Mutating a nanobody against a nucleotidyl transferase domain protein

The target was a polymerase nucleotidyl transferase domain-containing protein from the Terrabacteria group.

Target sequence: MAAVTTSRVVASGAAPDLALLRAKREEILRVAERHGASHLRVYGSVARGEARPTSDIDLLVTFERGRSLVDEVELQQELETLLGYHVDIAEDVHHAIRDHVLAEAVSL

Starting nanobody, numbered sequentially along the chain: QLQLVESGGGLVQAGGSMRLSCAASGTFLILLAGWHRQAPGKQRELVAKIRNGRTVYDDSVKGRFTISRDNTKNTVYLQMNSLKVEDTAVYYCAAVGSDSNLDFYWGQGTQVTVSS

Predicted starting complex, target first:
Amino acid sequence: MAAVTTSRVVASGAAPDLALLRAKREEILRVAERHGASHLRVYGSVARGEARPTSDIDLLVTFERGRSLVDEVELQQELETLLGYHVDIAEDVHHAIRDHVLAEAVSL
Amino acid sequence: QLQLVESGGGLVQAGGSMRLSCAASGTFLILLAGWHRQAPGKQRELVAKIRNGRTVYDDSVKGRFTISRDNTKNTVYLQMNSLKVEDTAVYYCAAVGSDSNLDFYWGQGTQVTVSS
């Protein structure tokens, strides 16, 4: 009698982490480029290694001058589809970024 | 379902000020909002946007325009100071509601005309 193999695919409550983002880096950067976004950095709980399954992926980006609100919304939605988690887009503008965000941010 | 209603547009002399309002009707909170403008013969361009208290402005309006939001009224404002003739355009409010299900909404637009 064959032994029972209890190999199971656990339906994931997995937290987002840097490893996921790095594994999909090329795809993330292509999506970003289509919307005029560059200089992507991760901050927040994912960057600190403290994310929970319900955590957002927090991204800093720089948009090309002249990009519309539509570009931000579509970038967020495409990345959410790609990654399977909620994504929060913050734009990296010189005077709008708090010091603690810059200190923890990790480049993709 | 979210509807956006702009108000406050009209005619103003160069150097003057004007405040645009964008009131959201319905049950959603505004999560991300912005103002765009379209001058005759030009493409619609982002003027200002706001999310979670973070604001971004086009360089052409920085220092003159201020976007703000009143969550208790579910309303977004654009304060426009030191207006120039080149600010003449139809101004559109845009927003994403709390449902976040690809529900990106535009207002009908309000005309701002700056005369010299």

All structures and binding effects described here came from computation rather than measurement.

1. The first trial made L32I/A33I/G34F/T55I in the binder's CDR1 and CDR2. The parent, here the starting nanobody, had no reliable pose on the target, so the old residues' partners were unknown. Edited this way, the binder was predicted to bind less strongly. It could not be placed reliably either, leaving no contacts to explain the loss, and the parent was kept.

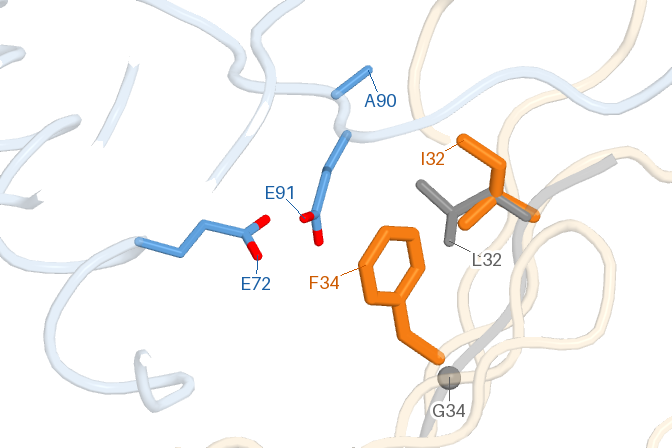
L32I and G34F with target E72, A90 and E91, the parent overlaid on the variant's pose; old side chains are gray, new ones orange and target residues blue. Only one of the repeated predictions is pictured each time, with dashes for its possible hydrogen bonds; the description keeps to bonds found in a majority of the models.

2. A33M/R54H/D99S changed one residue in each binder CDR, none with a known partner. Carrying these mutations, the binder was expected to attach less firmly. Its position remained uncertain, so the effect of removing charged side chains could not be traced to any contact. The parent stayed.

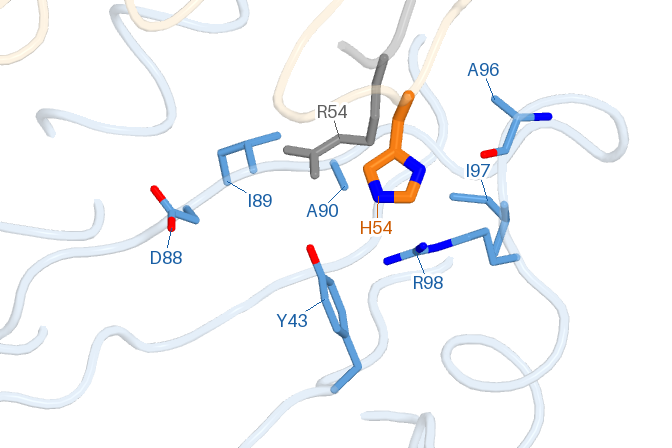
R54H with target Y43, D88, I89, A90 and I97.

3. K49H/R54V/V96W replaced two basic residues in the binder's CDR2 and enlarged a CDR3 valine, all without assignable contacts. The predicted call was reduced binding. No trustworthy interface emerged to show why, and the mutations were dropped.

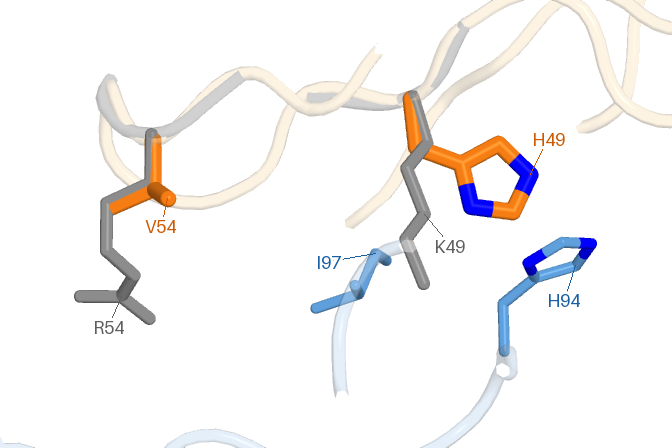
K49H and R54V with target H94 and I97, the parent overlaid on the variant's pose.

4. L32I/V56F/S98Y added aromatic rings to the binder's CDR2 and CDR3 and swapped a CDR1 leucine for its isomer. What the old residues touched was unknown. In a word, the prediction was worse. Aromatic rings can bury much surface, but these brought no settled pose, and the parent remained.

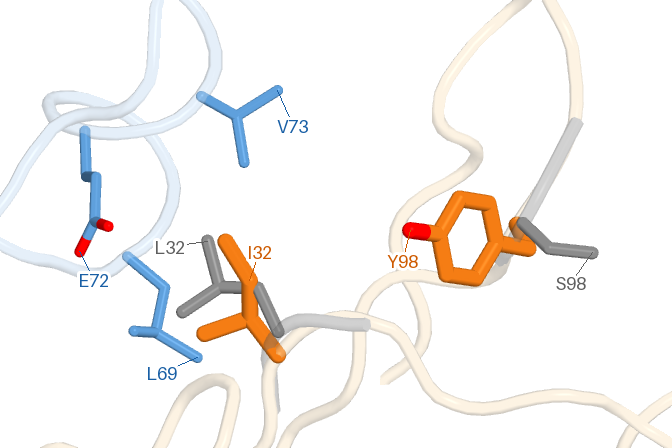
L32I and S98Y with target L69, E72 and V73.

5. K49N/R51N/R54I/F104L removed three positive charges from the binder's CDR2 and a ring from CDR3, again at sites with undefined contacts. With these mutations, the binder was modelled as binding less strongly and was discarded. Lowering the charge in this way did not produce a dependable interface.

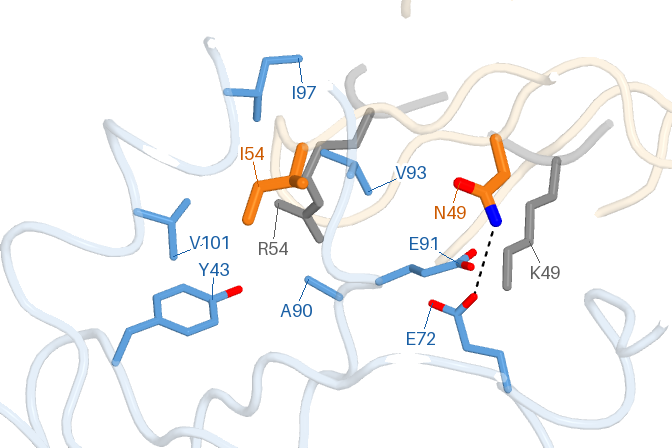
R54I and K49N with target Y43, E72, A90, E91 and V93.

6. R54N/A94S/S100G put a neutral amide in the binder's CDR2 and altered two small CDR3 residues, none with established partners. Carrying this set, the binder was predicted to hold the target less firmly. Its placement was too uncertain to suggest a cause, and the parent stood.

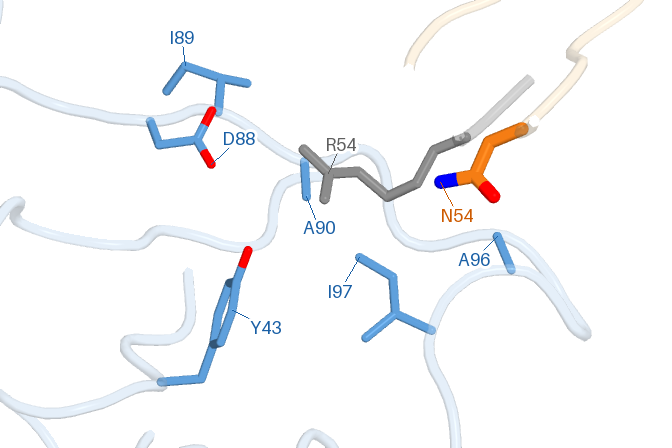
R54N with target Y43, D88, I89 and A90.

7. R54H/A94P/V96I changed binder residues in CDR2 and at the base of CDR3, whose contacts were likewise unresolved. The computed verdict was reduced binding, and the set was dropped. Proline may have disturbed the strand leading into CDR3, but no reliable complex was available to support that guess.

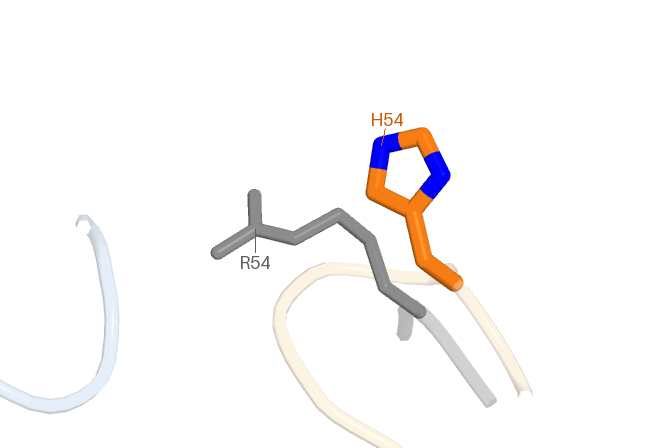
R54H, the parent overlaid on the variant's pose, with no target residue near enough to draw.

8. K49Q/V56I/L102I combined removal of a binder charge with two conservative aliphatic swaps, at positions with no known partners. Summed up in a word, the predicted result was worse. The pose stayed unresolved and the parent was kept. Every set replacing binder K49 had fared poorly, although none changed it alone.

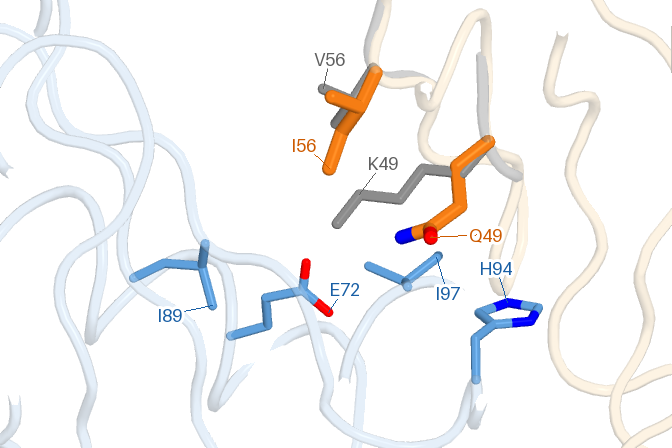
K49Q and V56I with target E72, I89, H94 and I97, the parent overlaid on the variant's pose.

9. R51Q/R54H/L102I/F104W replaced both arginines in the binder's CDR2 and two hydrophobic residues in CDR3, whose partners were undetermined. So mutated, the binder was expected to bind less strongly. Again no credible pose explained the result, and the starting nanobody remained the parent.

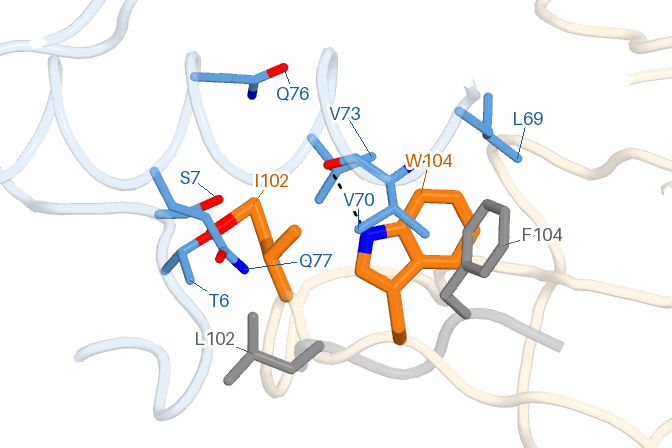
F104W and L102I with target L69, V70, V73, Q76 and Q77.

10. L32A/R51F/F104Q trimmed a side chain in the binder's CDR1, added a ring to CDR2 and put an amide in CDR3. The old residues had no assignable contacts. Carrying these mutations, the binder was predicted to attach far more firmly, and it became the parent. It now had a defined pose against a target helix. Binder F51 lay against target E72, V73 and Q76, while binder A32 met target L69. Binder Q104 also rested on L69 and hydrogen bonded to its backbone. Plausibly the ring covered the helix face, the alanine left room for it and the amide fixed its position, but their shares of the gain could not be separated.

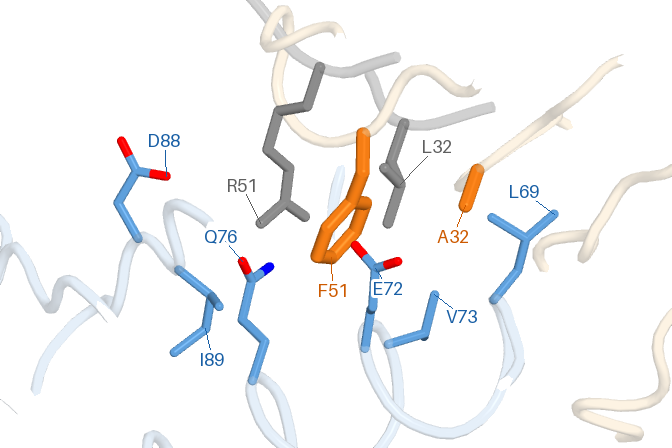
R51F and L32A with target L69, E72, V73 and Q76.

11. The next mutations were L29F/L31I/R54N/V56F. In the parent, binder L29 had no persistent partner, L31 touched target V73 and V56 touched target V93. Binder R54 hydrogen bonded to target Y43, formed a salt bridge with D88 and leaned on A90. The predicted call was enhanced binding, making this the new parent. Binder F29 still lacked a steady contact, I31 kept target V73, and F56 lay against target E91. Binder N54 retained target A90 and hydrogen bonded to D88 and the backbone of I89, while binder N52 lost its hydrogen bond to D88. A short amide may have suited the backbone of this target strand. R54N had also been in the unsuccessful set of trial 6, so any benefit probably depended on the residues around it.

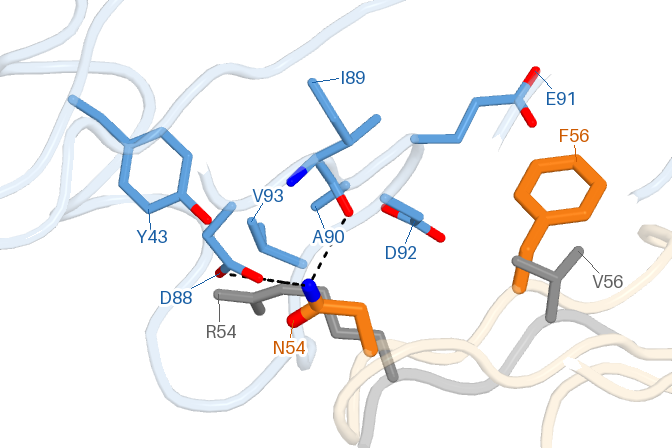
R54N and V56F with target Y43, D88, I89, A90, E91 and V93.

12. F51L/T55P/Q104P came next. Binder F51 had covered target E72, V73 and Q76, T55 had grazed target D92, and Q104 had held target L69 through packing and a backbone hydrogen bond. In brief, the prediction was far worse. The variant lost its defined pose, and the parent was kept. Proline could not reproduce glutamine's hydrogen bond, leucine offered less surface than phenylalanine, and either proline might have distorted its loop. Any of these could have contributed.

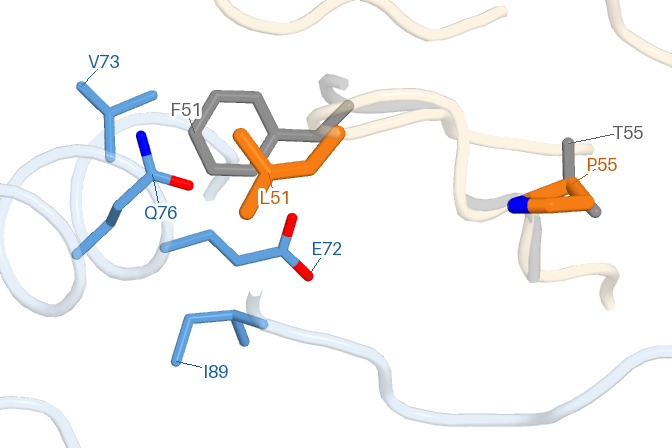
F51L and T55P with target E72, V73, Q76 and I89.

13. F28L/I31Y/A33M lay wholly in the binder's CDR1. F28 had made no lasting contact, I31 had rested on target V73, and A33 had only brushed target L69. Edited this way, the binder was predicted to bind more strongly, and it became the parent. The mutated positions kept much the same roles, with L28 unengaged, Y31 on V73 and M33 just reaching L69. Elsewhere, binder D58 gained a salt bridge with target R65, and binder L102 gained contact with target E74. The larger residues at 31 and 33 may have adjusted how the binder sat, though their own contacts did not explain the gain. A33M had also appeared in the losing set of trial 2, so it was no guarantee of improvement.

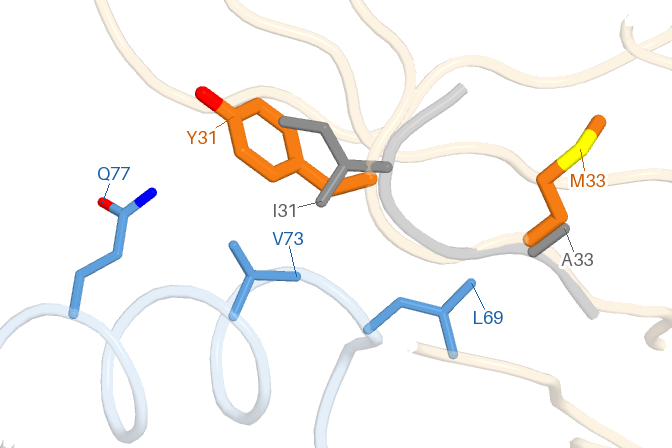
I31Y and A33M with target L69, V73 and Q77.

14. G34D/N52S/Q104L altered binder residues facing the target helix. G34 had lightly touched target L69, N52 had hydrogen bonded to target Q76, and Q104 had lain against L69 and bonded to its backbone. Carrying these mutations, the binder was expected to attach far less firmly. No reliable pose remained, and the parent stayed. Leucine's side chain could not hydrogen bond, serine may have been too short to reach Q76, and aspartate probably placed a charge beside hydrophobic L69.

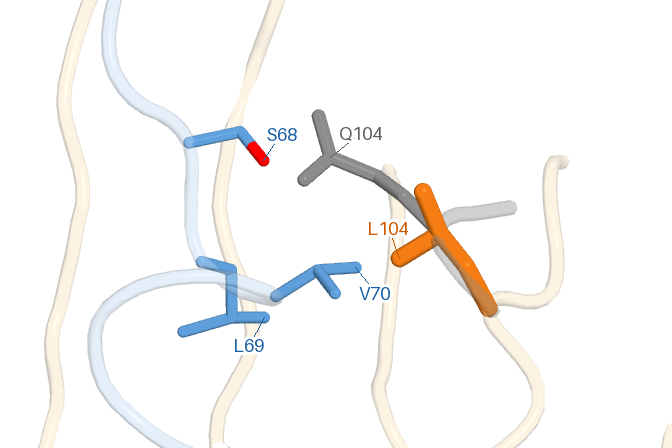
Q104L with target S68, L69 and V70.

15. G34L/N54D/D103L followed. Binder G34 and D103 had made only glancing contact with target L69 and V70, respectively, whereas binder N54 had hydrogen bonded to target D88 and the I89 backbone and touched A90. The computed call was greatly reduced binding. The variant could not be placed with confidence and was dropped. Aspartate at 54 lacked asparagine's donor group and would likely repel target D88. Leucine at 34 might also have crowded a site where glycine had fitted.

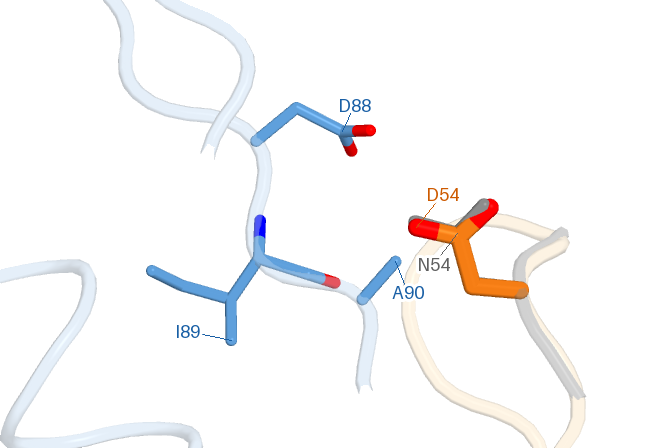
N54D with target D88, I89 and A90, the variant overlaid on the parent's pose.

16. A32M/F56Y/Q104E changed one residue in each CDR. Binder A32 had by now only skimmed target L69 and V73, F56 had rested on target E91, and Q104 had kept its packing and backbone bond with target L69. Put briefly, the predicted result was far worse, and the parent was retained. Yet the pose survived. Binder M32 pressed against target L69, E72 and V73, and Y56 stayed on target E91. Binder E104 kept the L69 interactions and added a hydrogen bond to target S68. These contacts did not explain the loss. Methionine may have crowded the helix, or glutamate may have been costly to bury near an acidic surface. More contacts did not mean better predicted binding.

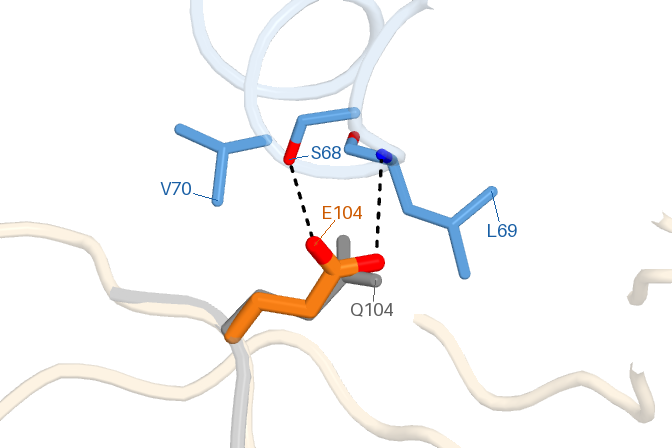
Q104E with target S68, L69 and V70.

The best design overall came from trial 13 and combined the mutations kept in trials 10, 11 and 13. Relative to the start it carried F28L/L29F/L31Y/L32A/A33M/R51F/R54N/V56F/F104Q, with far better predicted binding and a confidently modelled interface.

Final sequence: QLQLVESGGGLVQAGGSMRLSCAASGTLFIYAMGWHRQAPGKQRELVAKIFNGNTFYDDSVKGRFTISRDNTKNTVYLQMNSLKVEDTAVYYCAAVGSDSNLDQYWGQGTQVTVSS

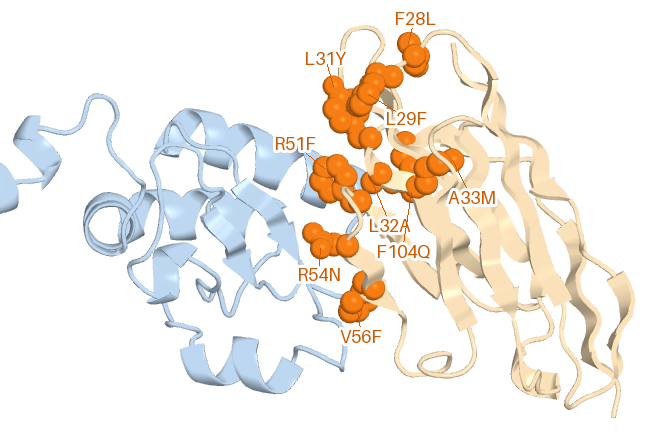
The whole final complex, with the target pale blue, the binder pale orange and side chains that differ from the start as orange spheres.

The predictions favored a binder that covered the hydrophobic helix face formed by target L69, V70 and V73. An aromatic binder F51 lay across target E72, V73 and Q76, and binder Y31, H36, V96 and L102 supplied further packing along the helix. Beside it, the ring of binder F56 rested on target E91.

Around that patch, the favored design used neutral amides for hydrogen bonds: binder Q104 to the target L69 backbone, N52 to target Q76, and N54 to target D88 and the I89 backbone. Complementary charges completed the interface, pairing binder K49 with target E72 and E91, binder K62 with target D92, and binder E45 and D58 with target R65.

The predictions disfavored sets that put an acid at binder position 54 or 104, leucine or proline in place of Q104, or leucine in place of F51. They also disfavored sets that enlarged A32, replaced G34 or K49, or introduced proline into a CDR. Because every trial changed several residues together, these preferences were inferences from combinations, and none was established for a single position.